The target is Hsp15, a heat shock protein from Paracoccus, and the sequence used may cover just one domain of it. The binder is an antibody Fv with a heavy chain (HC) and a light chain (LC).

Target sequence: MSETAETLRLDKWLFFARFFKSRGVAAERIERGGIRLNGQPCRKPGRAIRPGDLIVISAFGHLRCIRVTALPERRGPASEARESYEILDDGAAQKSG

Starting Fv: VH: DVQLQESGPSLVKPSQTLSLTCSVTGDSITSRRNSWIRKFPGNRLEYMGYVLSESRYKYNPSLKSRISITRDTSKNQYYLDLNSVTTEDTATYYCANLKQQYWGQGTLVTVSA VL: DIVLTQSPATLSVTPGNSVSLSCRASQSINYVVHWYQQKSHESPRLLIKYTSETISGIPSRFSGSGSGTDFTLSINSVETEDFGMYFCQQTLRFPYTFGGGTKLEIK

In silico complex, binder last:
């Protein structure tokens, strides 16, 4: 049995998951300090990420906490990209009486 | 309402190919991790693999090259083919979508001479 | 492959008492572990994801904890409907793997 190491660079992941139009834009955004990873500022575009990691970025008009749920191998359509993450900061289910 | 339903033979002879279909209604299989999971008689669960698209799929190495998971998005169905079965492949087979947590009811397949 | 070892294999409990089910990983899985229940003649049902995250529609008596290699599912005040099989699963690394299960039965 061969063990598969499953990490992906932060800049690639953000590009593949369609948070940015290009890897270069993603890398620039990371280097400016606009991204938090697991609660800490992250300025390294090459930072390895894994399923379960938490990323805070500005996305979809809001500041979002994103859980990485998968590591895509390439940039696919938006519907496939959404399978790679879970948005957490809207996660409370609230019923009004 | 999303529904997954397994279909295929309940009895397969050793050395044959086990072929199952998962028919999905209420949700599109396009862009989902369309998975097969089996439960052996001793209650052991095995994640067999998934198909996401024709070029994106993963198979459990324990099944080596015996397994193929494919899909037909026009029918909203996906398939399991398991070659060269033995009695150790006797199990209940589930189709499933773990991220959205949809499961089929399971189908028992017995491999017996 | 990452092996998940569940203990005990069988746990007998009187309804109303609380129990803890153990899942131990052969290597660190961070916190990427999920708990399923499977009752007789039913498909598995997700109870807890990512160690401790609750699932809508699951009774609050189910909770999870742990990190790294040692994880626990807790059931406060077990009810008769809770009897059945319980499985942990990791999805940090492919192939995804399940524990061998714990059977929760009436004492």
């Amino acid at each position: 049995m061969s063990e598969t190491a499953e990490t992906l660079r932060l800049d690639k992941w953000l590009f593949f998951a369609r948070f940015f139009k290009s890897r270069g834009v993603a890398a620039e955004r990371i280097e400016r300090g606009g991204i938090r990873l697991n609660g800490q500022p992250c300025r390294k575009p090459g930072r390895a990420i894994r399923p379960g990691d938490l990323i805070v970025i500005s996305a979809f008009g809001h500041l979002r906490c994103i859980r990485v749920t998968a590591l895509p191998e390439r940039r696919g359509p938006a519907s496939e990209a959404r399978e790679s993450y879970e948005i957490l900061d809207d996660g409370a289910a609230q019923k009004s009486g | 309402d999303v529904q997954l339903q397994e279909s295929g033979p309940s009895l397969v002879k050793p050395s044959q190919t086990l072929s199952l279909t998962c028919s999905v209604t209420g949700d599109s299989i396009t862009s989902r991790r369309n998975s097969w999971i089996r439960k052996f008689p001793g209650n052991r669960l095995e994640y067999m693999g998934y198909v996401l698209s024709e070029s994106r799929y993963k198979y459990n190495p324990s099944l080596k090259s015996r397994i193929s998971i494919t899909r037909d998005t026009s029918k909203n169905q996906y398939y399991l083919d398991l070659n060269s079965v033995t009695t150790e492949d006797t199990a209940t087979y589930y189709c499933a979508n773990l991220k959205q947590q949809y499961w089929g009811q399971g189908t028992l397949v017995t491999v017996s001479a | 492959d990452i092996v998940l070892t569940q203990s005990p294999a069988t746990l007998s409990v009187t309804p109303g008492n609380s129990v803890s089910l153990s899942c131990r990983a052969s290597q660190s899985i961070n916190y990427v572990v999920h708990w399923y229940q499977q009752k007789s003649h039913e498909s598995p049902r997700l109870l807890i994801k990512y160690t401790s995250e609750t699932i809508s529609g699951i009774p609050s008596r189910f909770s999870g904890s742990g990190s790294g290699t040692d994880f626990t599912l807790s059931i406060n005040s077990v009810e008769t409907e809770d009897f059945g099989m319980y499985f942990c699963q990791q999805t940090l690394r492919f192939p995804y793997t399940f524990g061998g299960g714990t059977k929760l039965e009436i004492k």

The site spans the target's N-terminal tail, a patch from Arg50 to Leu54, and the strand, loop and helix between Arg67 and Glu86. Numbering is sequential along each chain, and residues without an HC or LC label belong to the target. All structures and outcomes here are computed, and no binding was measured.

HC R32K + HC K58N + LC N30R ranks better than the starting design. LC Asn30 only grazes Asp53, whereas the longer, positive arginine forms a salt bridge with it and packs against Arg50 despite their like charges. HC Asn58 packs on Met1 and hydrogen-bonds to the Glu3 backbone, while HC Arg33 and HC Tyr50 also engage Glu3. These gains plausibly outweigh the salt bridge to Glu83 lost with HC Arg32. The mutant becomes the current lead.

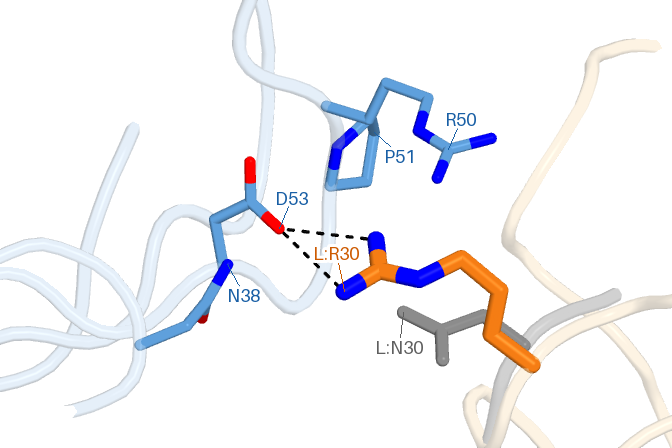
LC N30R beside Arg50, Pro51 and Asp53, with the old side chain gray, the new one orange and target residues blue. In every panel, a dashed line is a polar contact in that particular model; a bond that most other predictions lack is treated as absent in the text.

LC Y31L + LC V32I is expected to be a much weaker binder than the current lead. LC Tyr31 lies against Gly52 and hydrogen-bonds to its backbone and to Arg67. Leucine, shorter and without a hydroxyl, keeps no stable contact, and the packing of LC Ile32 on Gly52 seems a poor replacement.

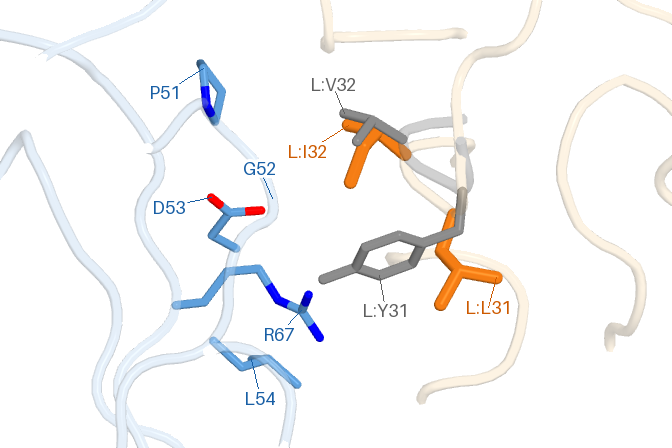
LC Y31L + LC V32I near Pro51, Gly52 and Arg67.

HC Y57F + LC K49I + LC Y50L ranks far worse, and the model cannot place it reliably. In the current lead, HC Tyr57 holds Met1 and Ser2, LC Lys49 pairs with Glu86, and LC Tyr50 rests on Arg67. Losing a hydroxyl, a charge and an aromatic ring together leaves the cause open.

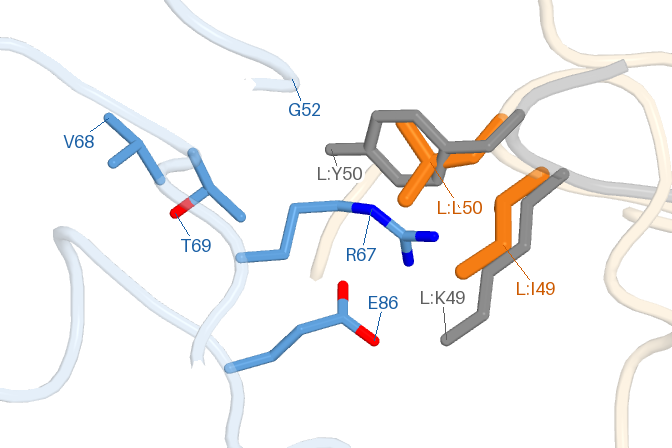
LC Y50L + LC K49I laid onto the earlier design's pose, near Arg67 and Glu86.

With HC S55T + HC K99H, the ranking is again much worse and the pose uncertain. HC Ser55 hydrogen-bonds to Ser2 and Arg74, and HC Lys99 to the backbone of Arg82, Glu83 and Tyr85. Carbonyls at a helix end suit a lysine's positive tip, which a shorter, mostly neutral histidine probably cannot mimic. The added methyl of threonine may also matter.

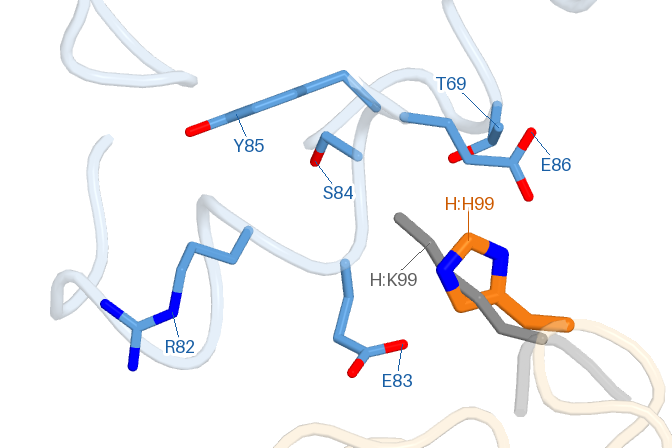
HC K99H near Arg82, Glu83 and Tyr85.

A far weaker binder is expected from HC R33L + HC S55L + HC Y57P, which has no dependable pose. Leucines cannot reproduce the salt bridge from HC Arg33 to Glu3 or the side-chain hydrogen bonding of HC Ser55. Proline lacks an amide hydrogen and could disrupt the backbone pairing between HC Tyr57 and Ser2.

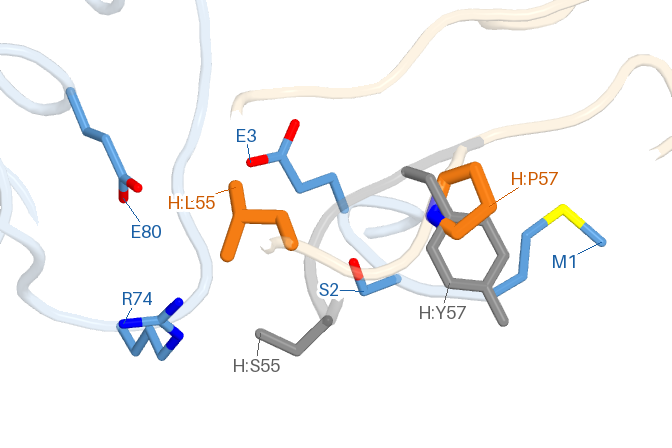
HC S55L + HC Y57P laid onto the earlier design's pose, near Met1, Ser2 and Arg74.

HC R33N + HC S53D + HC R56Q ranks much worse. HC Asp53 gains a salt bridge to Arg74, and glutamine removes the like charge that HC Arg56 places beside that residue. However, the salt bridges from HC Arg56 to Glu80 and HC Arg33 to Glu3 both disappear, and HC Tyr50 releases Glu3. Pairing with the glutamates appears to matter more than accommodating Arg74.

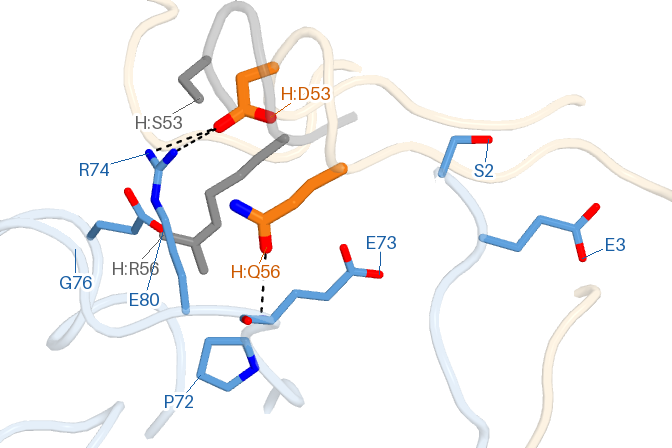
HC R56Q + HC S53D near Glu73, Arg74 and Glu80.

HC S31W + HC R33H is expected to bind far more weakly. Tryptophan extends the packing of HC Ser31 to Pro77 but gives up its hydrogen bond to Ser79. HC His33 hydrogen-bonds to Glu83 but lacks the arginine's bridge to Glu3, and HC Ser55 and HC Arg56 lose contacts with Arg74. Extra bulk does not seem to repay these losses.

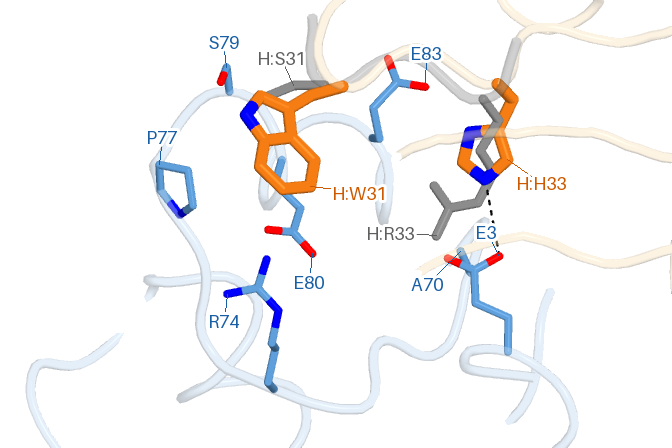
HC S31W + HC R33H near Glu3, Pro77, Ser79 and Glu83.

HC S31H + HC R33H + HC N58K also ranks far worse. HC His31 reaches Pro77 without bonding to Ser79, and HC His33 again leaves Glu3 unpaired. The restored HC Lys58 merely brushes the tail that asparagine holds, and HC Tyr57 loses hydrogen bonds to Met1 and Ser2. A loosened tail is a likely contributor.

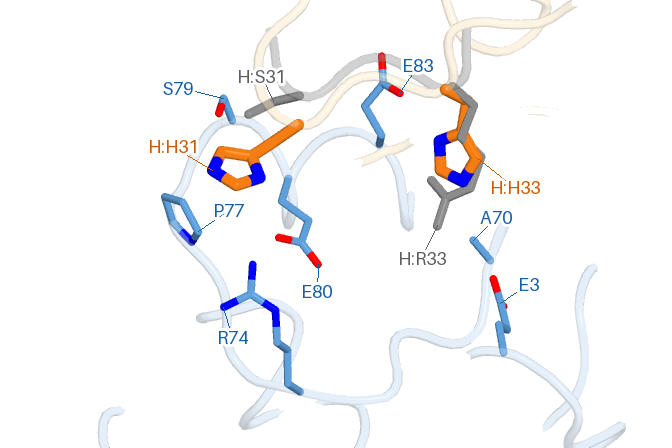
HC S31H + HC R33H near Glu3, Pro77, Glu80 and Glu83.

For HC S31H + HC Y57F, the ranking is worse, though less severely. Histidine trades the Ser79 hydrogen bond for one to Glu80 and adds packing on Pro77. Phenylalanine loses the tyrosine's hold on Met1 and scarcely meets Ser2, suggesting that the hydroxyl helps seat the tail. The milder drop may reflect keeping HC Arg33 and HC Asn58.

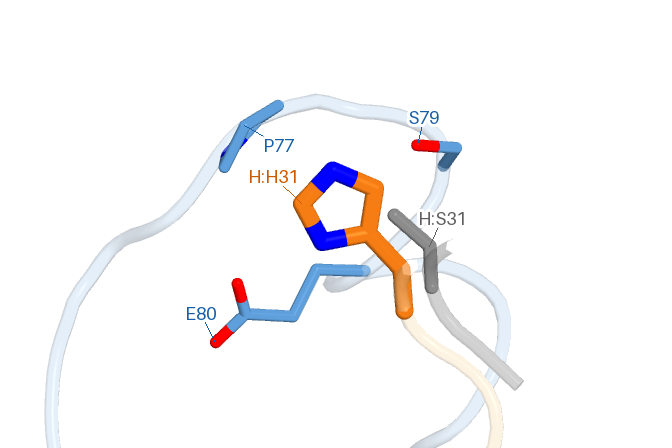
HC S31H beside Pro77, Ser79 and Glu80.

HC Q100R + LC L92A is expected to be a stronger binder. Arginine turns the glutamine's hydrogen bond to Glu83 into a salt bridge, and HC Lys32 now packs on that glutamate, although HC Arg33 and HC Lys99 let go of its backbone. LC Leu92 has little contact to lose, but with alanine there, LC Arg30 bonds to the Pro51 backbone and its charge sits clear of Arg50. Either substitution could help, and both enter the current lead.

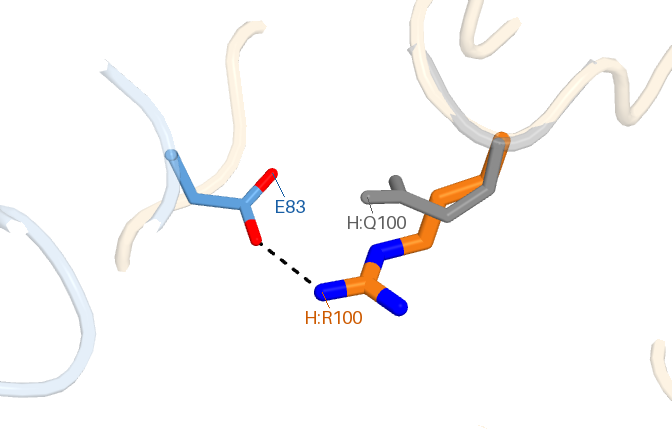
HC Q100R beside Glu83.

HC K32N + HC S55M + LC Y31Q ranks much worse than this new lead. LC Gln31 keeps the hydrogen bond to Gly52 but loses the ring's packing and the bond to Arg67, so polarity alone may not replace tyrosine. HC Asn32 largely withdraws from Glu83, and HC Ser31 loses its bond to Ser79. HC Met55, like the serine in the current lead, makes only slight contact.

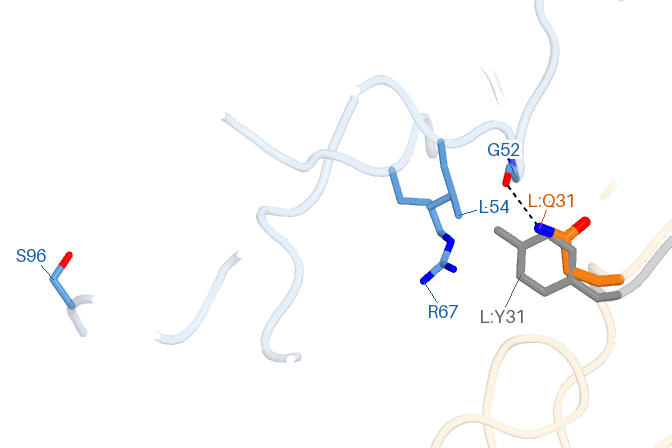
LC Y31Q near Gly52, Leu54 and Arg67.

LC V33L + LC R93K + LC F94L ranks better and becomes the current lead. LC Lys93 preserves the arginine's packing and salt bridge with Glu6. LC position 33 has no stable target contact before or after, and LC Leu94 only skims Glu3. HC Asn58 shifts its hydrogen bond from the Glu3 backbone to that of Ser2, and HC Arg56 loses a bridge to Glu3. The contacts do not explain the improvement.

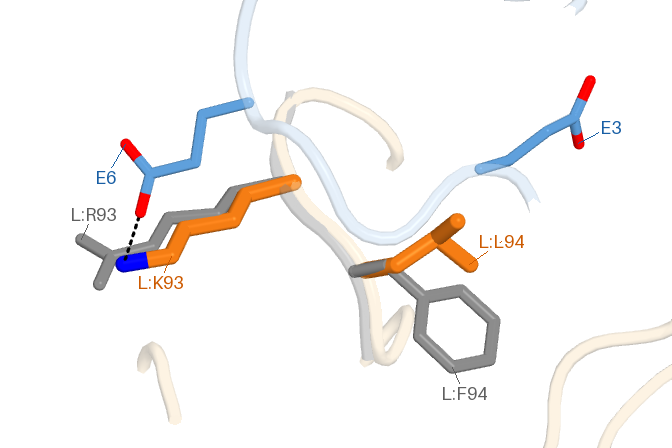
LC R93K + LC F94L near Glu3 and Glu6.

Much weaker binding is expected for HC Y57T + LC R30Y. LC Tyr30 packs on Arg50, Gly52 and Asp53, but offers Asp53 a neutral hydrogen bond in place of a salt bridge. HC Thr57 loses the tyrosine's contacts with Met1 and Ser2, while HC Arg33 and HC Tyr50 release Glu3. Both the lost charge pair and the freed tail are plausible causes.

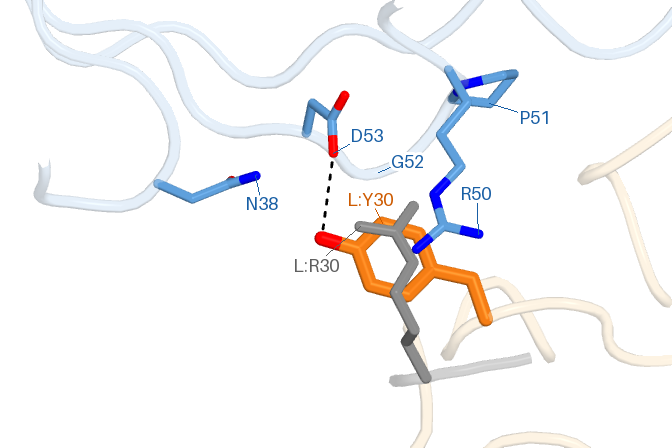
LC R30Y beside Arg50, Gly52 and Asp53.

HC S31T + HC R33K ranks far worse, conservative as both substitutions are. Threonine keeps the packing on Ser79 and Glu80 without the serine's hydrogen bond. Lysine loses the bridge to Glu3 and only brushes Ala70, hinting that arginine's reach and forked tip matter beyond its charge. HC Tyr57 also loses its backbone pairing with Ser2.

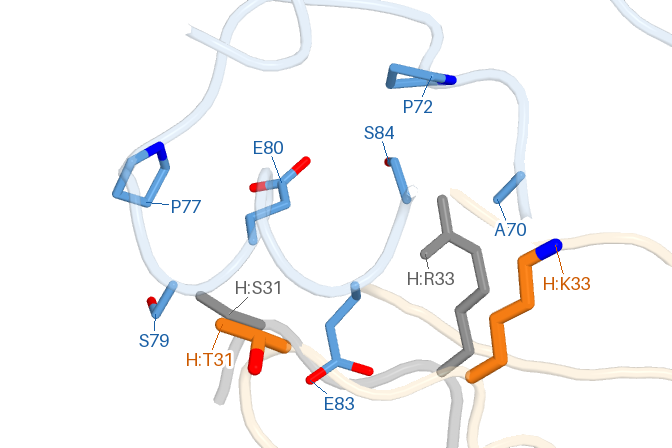
HC S31T + HC R33K near Ala70, Ser79 and Glu80.

HC Y50S + HC Y59L + LC K49L is expected to be a far weaker binder, with no trustworthy pose. It removes the tyrosines that hydrogen-bond to Glu3 and pack on Met1, along with the charge facing Glu86. Serine is probably too short for its hydroxyl to stand in for tyrosine's.

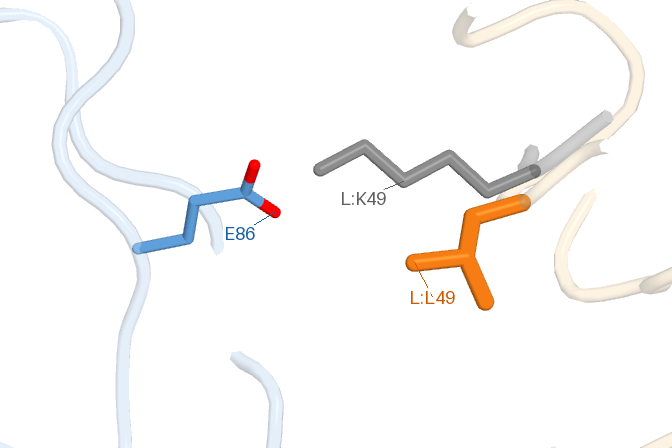
LC K49L laid onto the earlier design's pose, beside Glu86.

HC Y50N + LC K49L + LC Y50S ranks much worse and likewise cannot be placed with confidence. The substitutions shorten a partner of Glu3, remove the charge paired with Glu86 and take away the ring against Arg67. Every mutant with an aliphatic residue at LC position 49 lacks a reliable pose, which points to a role for that salt bridge without isolating it.

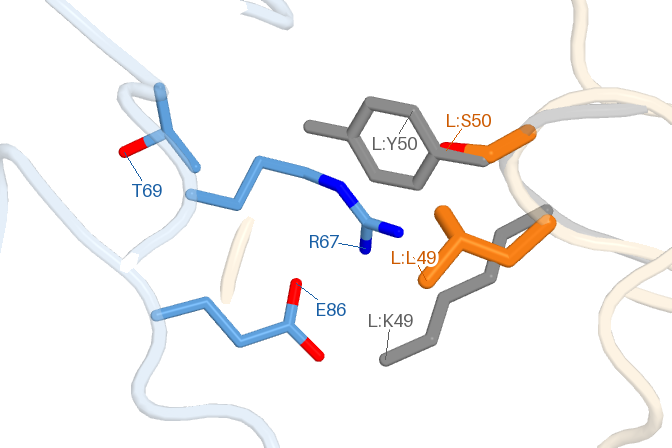
LC Y50S + LC K49L laid onto the earlier design's pose, near Arg67 and Glu86.

The best design carries HC R32K + HC K58N + HC Q100R + LC N30R + LC V33L + LC L92A + LC R93K + LC F94L. It is expected to be a much stronger binder than the start, and its interface is predicted with confidence.

Final Fv: VH: DVQLQESGPSLVKPSQTLSLTCSVTGDSITSKRNSWIRKFPGNRLEYMGYVLSESRYNYNPSLKSRISITRDTSKNQYYLDLNSVTTEDTATYYCANLKRQYWGQGTLVTVSA VL: DIVLTQSPATLSVTPGNSVSLSCRASQSIRYVLHWYQQKSHESPRLLIKYTSETISGIPSRFSGSGSGTDFTLSINSVETEDFGMYFCQQTAKLPYTFGGGTKLEIK

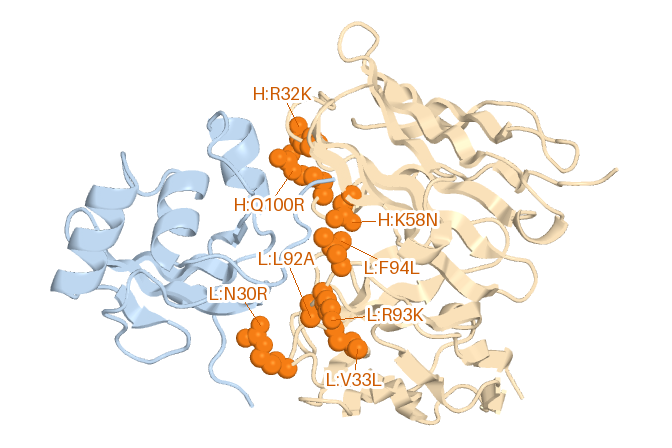
The final complex, with the target pale blue, the binder pale orange and side chains that differ from the start as orange spheres.

The predictions favor long, positive side chains opposite this target's acids: HC Arg33 for Glu3, HC Arg56 for Glu80, HC Arg100 for Glu83, LC Arg30 for Asp53, LC Lys49 for Glu86, and lysine or arginine at LC position 93 for Glu6. HC Lys99 adds a bond to the Tyr85 backbone. They also favor tyrosines for combined packing and hydrogen bonding: HC positions 50, 57 and 59 along the N-terminal tail, supported by HC Asn58, and LC positions 31 and 50 at Gly52 and Arg67. A small serine at HC position 31 suits Ser79.

The predictions disfavor replacing those tyrosines, stripping the charges, enlarging HC Ser31 or HC Ser55, and even exchanging HC Arg33 for lysine. Like charges near Arg50 and Arg74 appear tolerable when the same side chain also pairs with an acid. Since every mutant combines substitutions, each preference for a single position remains an inference.